The target is an SRPBCC family protein from Nocardia.

Target sequence: MSHPRISRPLEISDSVVIAVDPPTAYEHVSDVTQMGRWSPENTGAVLSGSAREVRPGTRFVGSNVRRGFRWHTECVVTVADPGSRFAFAVRKFGIGRPVLPVAVATWEYRFAPVEGGTLVTEIWRDDRVRWPDPVTAVFDRLATGQPGFARYQRGNIRRTLERLKTELEAEVGRA

Starting minibinder sequence: GEYTKEELKEVKKEILDAFDFIRKDFDDDSEDYKELLQVLNFFLEVFAEKVKKYKKQKKKKKKQ

Predicted complex (target, then binder):
């Protein structure tokens, strides 16, 4: 029983302290329709069908762009624990619309109370664990124009967390 | 985000090399092989659309 060769990183995470309480941080992050406010690649997300509430099993379609390359994802919320954890899994992928049913990635956010507010952790996990590197390289190139999607996720996570911090702290200051 | 002729040739080679890779390294009756074949066939569909867009843009450029 041999495994395909995988040399790419399969998990990347980073954290930031945001001067709001955990329920407030959770409320903003779990509103997937607002993801474009802090994600450098997401340009918007739409809840599927008639869904108006975000809970485990809720589906949404994300629209994404990187350097002029556009792709679309259908995601399913897997965890929605207010003030504690929010997660979703990418389960359909496409260039024009999500058509390919594949387990691509999981995104998770954790919220922990700390001195000064909330420690928010963003985690990206590559779910293509049975795909050899040559297949993932083509996938990433067709989707984003460059091979190695994981390579720039560290920067994307850092920018997302920094923008989230700026936006949430500014909103609390205006209350 | 548009592909050049050279990029299309590179992507085509990468797709074909990926097909060759999975044929050599996976059992053709395994669930993993079947999924990877579905993914590679999706790559061919996307590639065909990129070629169509390239040819359309090439004709548009000649017209202008």
């Amino acid at each position: 029983m041999s495994h395909p060769r995988i040399s790419r990183p399969l998990e990347i995470s980073d954290s930031v302290v945001i001067a709001v309480d955990p329920p407030t941080a959770y409320e903003h992050v779990s509103d997937v329709t607002q993801m474009g406010r802090w994600s450098p690649e997401n340009t918007g997300a739409v809840l599927s069908g008639s869904a108006r509430e975000v809970r485990p099993g809720t589906r949404f379609v994300g629209s994404n762009v990187r350097r002029g390359f556009r792709w679309h994802t259908e995601c399913v919320v897997t965890v929605a624990d207010p003030g504690s954890r929010f997660a979703f899994a990418v389960r359909k992928f496409g260039i024009g619309r999500p058509v390919l049913p594949v387990a691509v990635a999981t995104w998770e956010y954790r919220f922990a109370p700390v001195e000064g507010g909330t420690l928010v952790t963003e985690i990206w996990r590559d779910d293509r664990v049975r795909w050899p590197d040559p297949v993932t390289a083509v996938f990433d190139r067709l989707a984003t124009g460059q091979p190695g999607f994981a390579r720039y996720q560290r920067g994307n996570i850092r920018r997302t967390l920094e923008r989230l911090k700026t936006e949430l702290e500014a909103e609390v200051g205006r209350a | 985000g548009e592909y050049t002729k050279e990029e299309l040739k590179e992507v085509k080679k990468e797709i074909l090399d990926a097909f060759d890779f999975i044929r050599k390294d996976f059992d053709d009756d395994s669930e993993d092989y079947k999924e990877l074949l579905q993914v590679l066939n999706f790559f061919l569909e996307v590639f065909a659309e990129k070629v169509k867009k390239y040819k359309k843009q090439k004709k548009k450029k000649k017209k202008q």

All structures here are predicted, and every verdict on binding is computed from their interfaces rather than measured.

## Trial 1: Position 22

What's the likely effect of the replacement I22Y in the binder's first helix? Likely a large loss in binding.

I22 only grazes the target's V135, while tyrosine rests against both V135 and P132. But the binder's F21, F26 and E35 lose their respective contacts with target P134, P132 and W131. The bulky ring probably makes room for itself at their expense. The starting design remains our baseline.

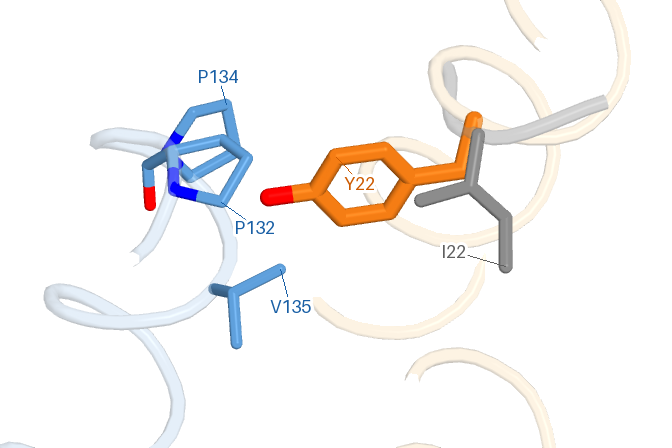
I22Y near target P132, P134 and V135, with the old binder laid onto the new pose, the old side chain gray, the new one orange and target residues blue. In every panel, a dashed line is a polar contact in that particular model; some don't hold up in repeat predictions, and the text doesn't count them.

## Trial 2: Positions 7, 14 and 26

Do E7K and E14A in the first helix, with F26L in the following loop, affect binding? They seem to: predicted binding weakens sharply.

Alanine gives up E14's salt bridge to the target's R141, and lysine brings a positive charge close to that same arginine. Leucine fails to keep F26's contact with target P132. Any of these could hurt, and this trial cannot separate them. We keep none.

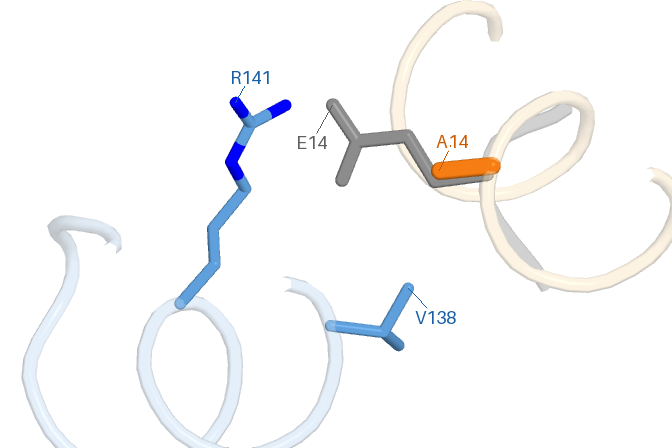
E14A with target V138 and R141.

## Trial 3: Positions 7, 21 and 35

Do E7N and F21M in the first helix, with E35R in the second, leave binding better or worse than the baseline? Much worse, by prediction.

Position 7 has no steady partner either way, and methionine preserves F21's contacts with target P132 and P134. E35R reverses a charge and trades a hydrogen bond to target W131 for a glancing touch on P101. That makes it a suspect, though an unproven one. The baseline stands.

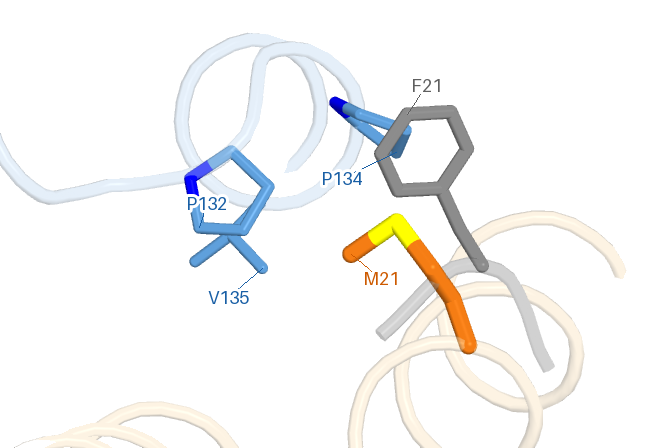
F21M beside target P132, P134 and V135.

## Trial 4: Position 38

Would you expect Q38M, in the second helix, to improve, impair or maintain binding? It likely improves it.

Glutamine already lies against the target's L100, and methionine reaches P101 as well. A flexible, nonpolar side chain plausibly suits this greasy patch better than an amide does. Elsewhere, binder I15, E35 and L40 gain packing against target L142, W131 and V138, respectively, while binder F43 leaves target V135 and V138. Q38M enters the baseline.

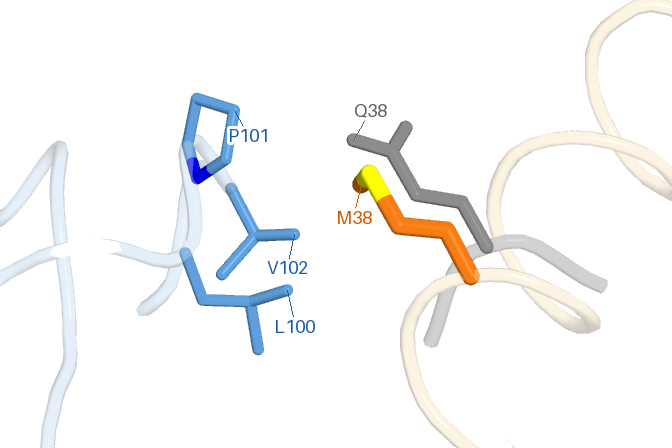
Q38M with target L100, P101 and V102.

## Trial 5: Positions 1, 11 and 21

What should we expect from G1D at the binder's tip, with V11I and F21Y in the first helix? Likely a loss in binding.

Position 1 still skims the target, and isoleucine keeps valine's contacts with target R141 and L142. Tyrosine holds target P132 but loses P134, so its added hydroxyl may sit poorly beside these prolines. With three replacements at once, that remains a guess. None is carried forward.

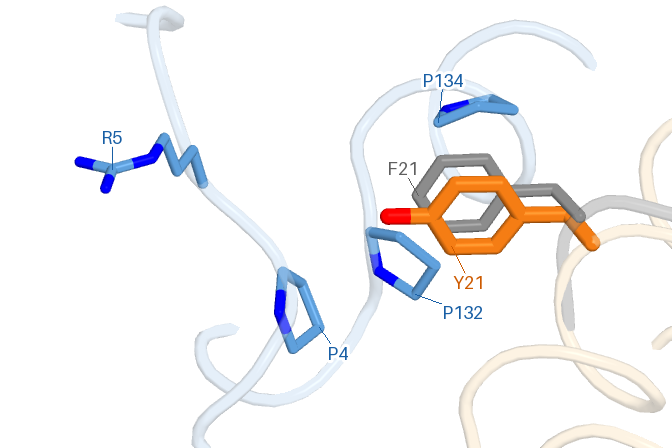
F21Y among target P4, R5, P132 and P134.

## Trial 6: Position 43

Does F43S, in the second helix, affect how the binder holds the target? It doesn't appear to: predicted binding is about the same.

F43 nestles among the target's F93, F139, L142 and A143, whereas little serine only brushes F139 and L142. However, the binder's V39 and F42 now meet target F139, which may compensate. A well-surrounded ring can evidently be dispensable. With no gain, the baseline keeps F43.

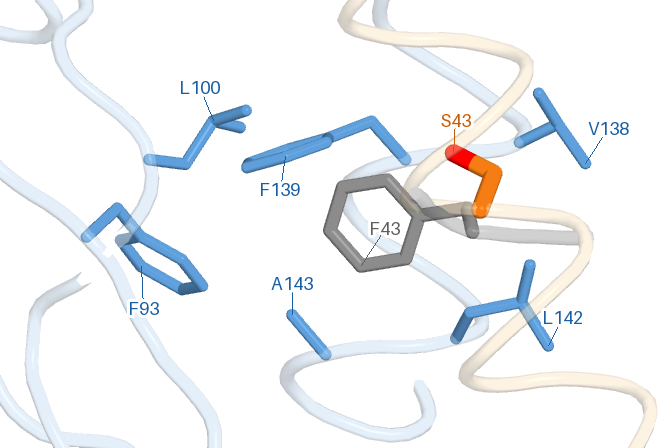
F43S with target residues including F93, F139, L142 and A143.

## Trial 7: Positions 14, 40 and 42

Is binding better or worse with E14L in the first helix and L40F and F42V in the second? It is predicted to be far worse.

Leucine touches the target's R141 but cannot form E14's salt bridge. F40, despite its size, loses L40's contacts with target V135 and V138. F42 spans target F93, I95, V99 and L100, while valine reaches only I95. Both charge pairing and nonpolar packing suffer, so the blame may be shared. All are dropped.

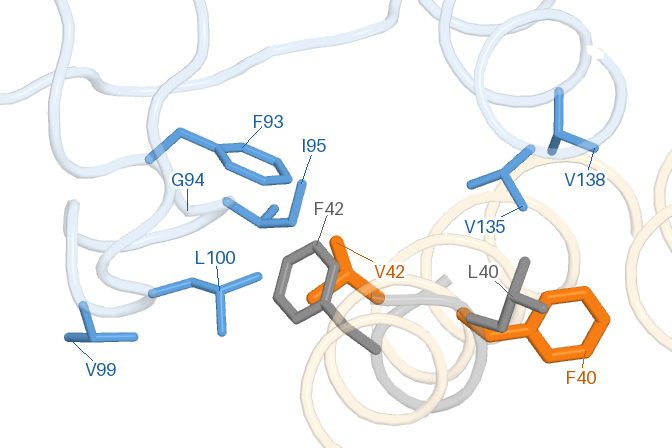
F42V and L40F with target F93, I95, V99, L100, V135 and V138.

## Trial 8: Position 42

Does F42R on its own improve, impair or maintain binding? It likely impairs it.

From the second helix, arginine keeps contact with the target's L100 but loses F93, I95 and V99. A new salt bridge between binder E35 and target R130 apparently cannot make up the difference. Taken with the valine variant, this suggests that the patch favors a broad, nonpolar side chain. F42 stays.

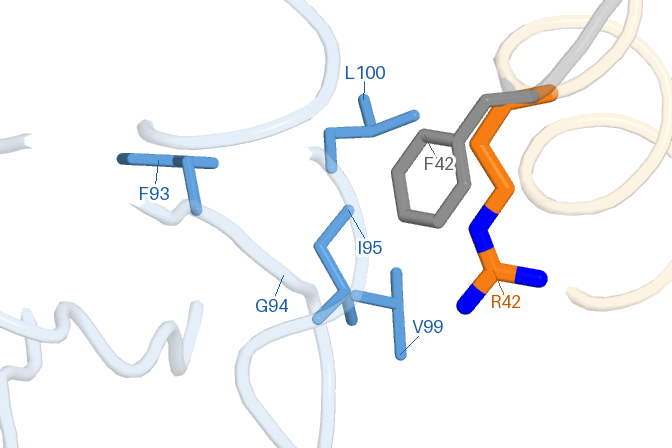
F42R beside target F93, I95, V99 and L100.

## Trial 9: Positions 32, 47 and 50

What's the likely effect of D32Y, F47L and K50W, all in the second helix? Binding is expected to weaken.

Tyrosine exchanges D32's salt bridge with target R130 for hydrogen bonds to the backbone of R130 and W131. Position 47 loses a faint touch on target L142, which W50 now leans against. Farther off, binder Y3 loses its hold on target F69 and the R141 backbone. The new contacts seem not to repay the old ones, though no replacement is isolated. The baseline is unchanged.

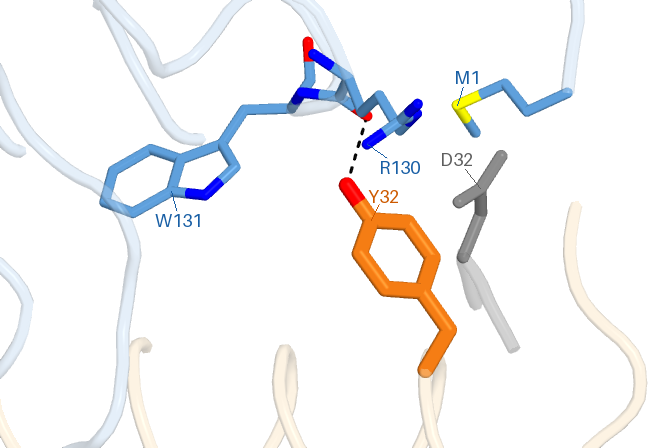
D32Y with target M1, R130 and W131.

## Trial 10: Position 14

Does E14A affect binding when it comes alone? It seems to: modelled binding falls steeply.

Alanine settles against the target's V138, but this first-helix position no longer pairs with R141. Contacts change elsewhere too, with binder Y3 leaving target F69. Every variant lacking E14 has fared badly, and this isolated case suggests that its negative charge helps anchor the helix. We retain E14.

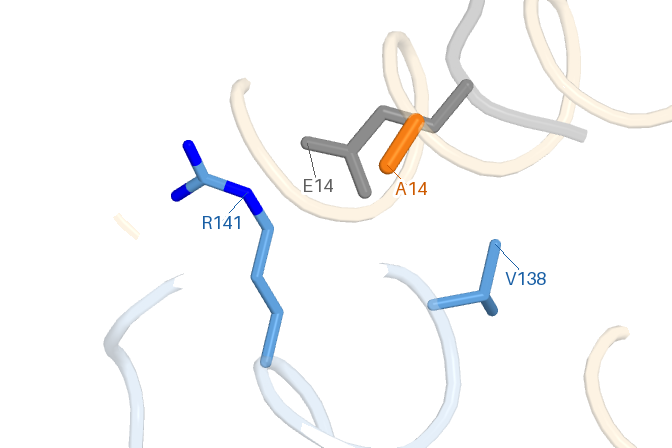
E14A beside target V138 and R141.

## Trial 11: Positions 15, 35 and 46

Do I15L in the first helix, with E35W and V46I in the second, leave binding better or worse? Far worse, in the prediction.

L15 keeps target V138 but loses L142. Tryptophan lies against target V102 and W131 without E35's hydrogen bond, and position 46 exchanges target I95 for F69. The whole binder shifts, and its D32 loses the salt bridge to target R130. We cannot say which replacement drives the movement, and none is kept.

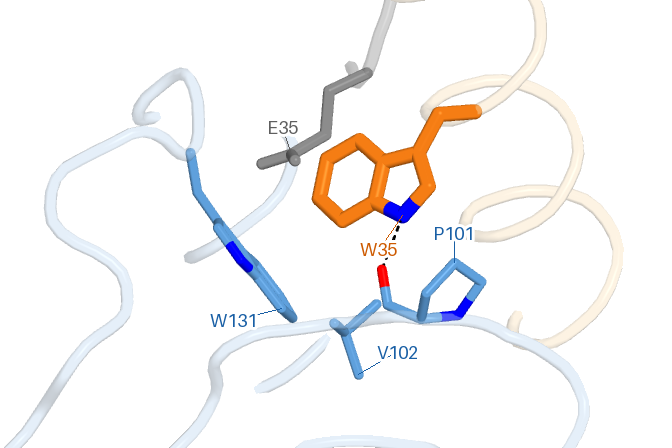
E35W with target P101, V102 and W131.

## Trial 12: Positions 1, 3 and 26

Would the loop replacements G1D, Y3F and F26Y improve, impair or maintain binding? They likely impair it.

D1 makes only fleeting contact. F3 rests on the target's R141 and L142 but lacks Y3's contact with F69 and its hydrogen bond to the R141 backbone. Y26 keeps target P132 and adds a hydrogen bond to target H3. These mixed changes identify no single cause. The baseline holds.

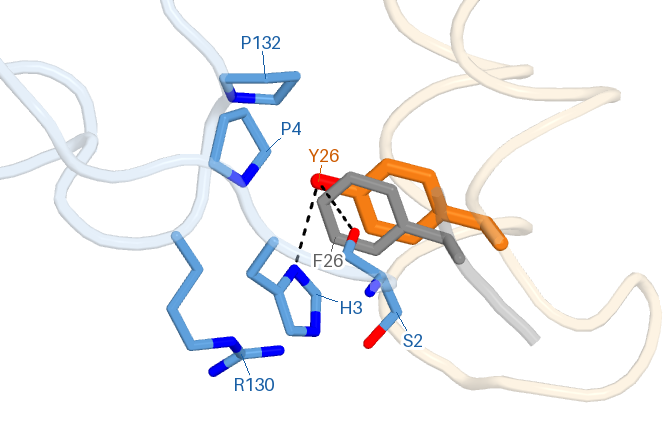
F26Y near target H3, P4, R130 and P132.

## Trial 13: Position 26

What is F26M, in the loop between the helices, likely to do? It probably weakens binding.

Phenylalanine lies against the target's P132, while methionine finds no lasting partner, just as leucine found none. Aromatic rings often stack well on proline, which may explain why nonpolar character alone falls short. The tyrosine variant keeps that contact, but its accompanying replacements cloud the comparison. F26 stays.

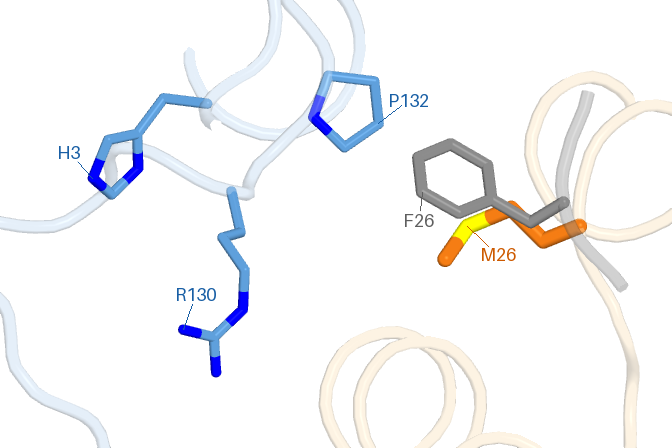
F26M with target H3, R130 and P132.

## Trial 14: Position 22

Does I22V, in the first helix, make a difference to binding? Apparently not: the prediction is about level with the baseline.

Both side chains only graze the target's V135. Binder V11 and I15 lose some packing, while F43 gains some. Recalling tyrosine here, we can infer that position 22 tolerates a small trim much better than a large ring. The baseline keeps I22.

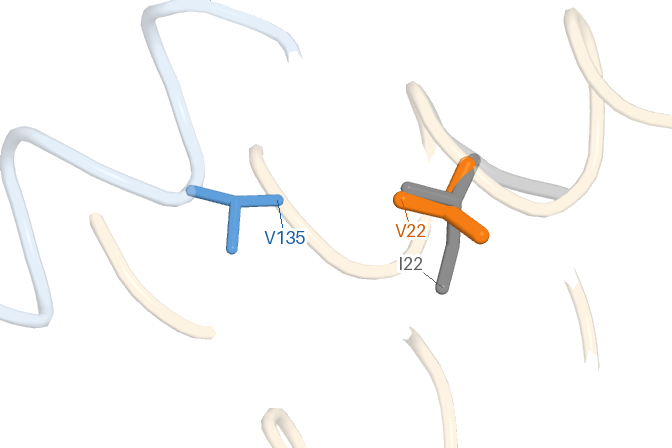
I22V beside target V135.

## Trial 15: Positions 3, 43 and 53

Do Y3F in the opening loop, with F43S and K53R in the second helix, leave binding better or worse? Better, by prediction.

F3 gives up tyrosine's hydrogen bond but fits against target F69, R141, L142 and G145. With S43, binder V39 and F42 again meet target F139. Position 53 has no steady target contact before or after.

F43S alone is neutral, and Y3F also appears in a losing combination, where it misses target F69. The ring's fit may therefore depend on its company, and no single replacement earns the credit. All three enter the baseline.

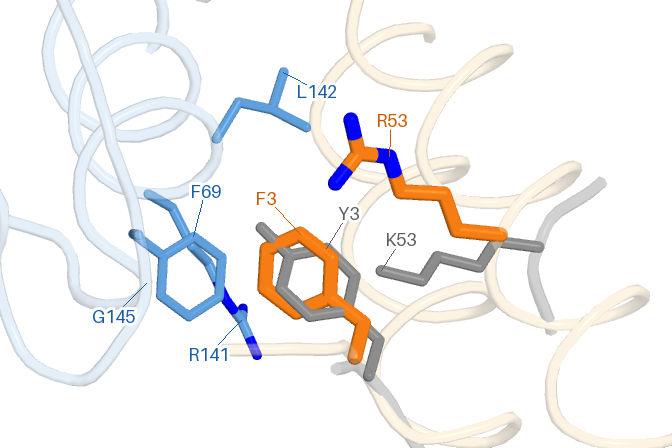
Y3F and K53R, shown with target F69, R141, L142 and G145.

## Trial 16: Positions 3, 10 and 18

Would you expect F3Q in the opening loop, with E10P and A18R in the first helix, to improve, impair or maintain binding? They likely impair it severely.

In the baseline, F3 sits by target F69 and L142, E10 forms a salt bridge with target R141, and A18 meets target P134. The variant cannot be placed reliably, so its contacts are unknown. Glutamine removes a ring, proline may disrupt the helix, and arginine may crowd the interface, but these are only chemical inferences. None is kept.

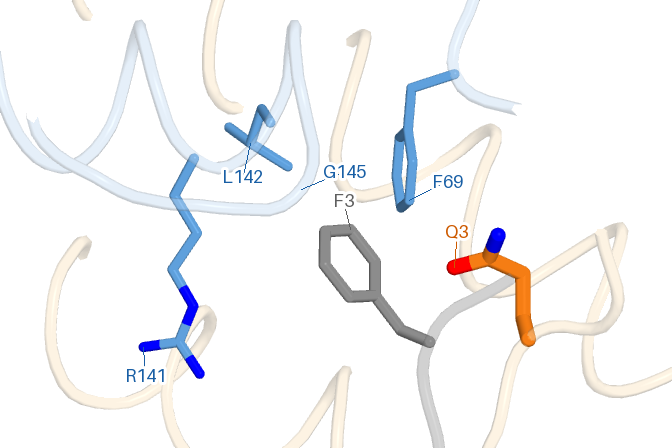
F3Q with target F69, R141, L142 and G145, the variant laid onto the earlier design's pose.

## What does this target want?

The best design carries Y3F, Q38M, F43S and K53R. It has a confidently modelled interface and is predicted to bind far better than the start.

Final sequence: GEFTKEELKEVKKEILDAFDFIRKDFDDDSEDYKELLMVLNFSLEVFAEKVKRYKKQKKKKKKQ

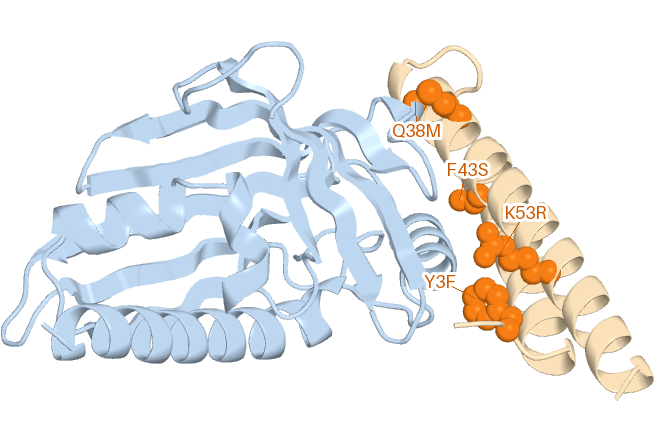
The final complex, with the target pale blue, the binder pale orange and side chains that differ from the start as orange spheres.

The predictions favor a nonpolar interface supported by acidic side chains that face the target's arginines. Single replacements give the firmest evidence: glutamate at binder position 14 for target R141, methionine at 38 for target L100 and P101, phenylalanine at 26 for target P132, and phenylalanine at 42 for target F93 and L100.

Combined replacements suggest, less firmly, keeping the binder's D32 for target R130, E35 for target W131, F21 for target P132 and P134, and a ring at position 3 for target F69. The binder's I15, L40 and V46 supply nonpolar packing along the target helix that includes V135, V138 and L142. Binder position 43 can be small.

The predictions disfavor removing those acidic partners, putting a bulky ring at binder position 22, or giving up the rings at 26 and 42.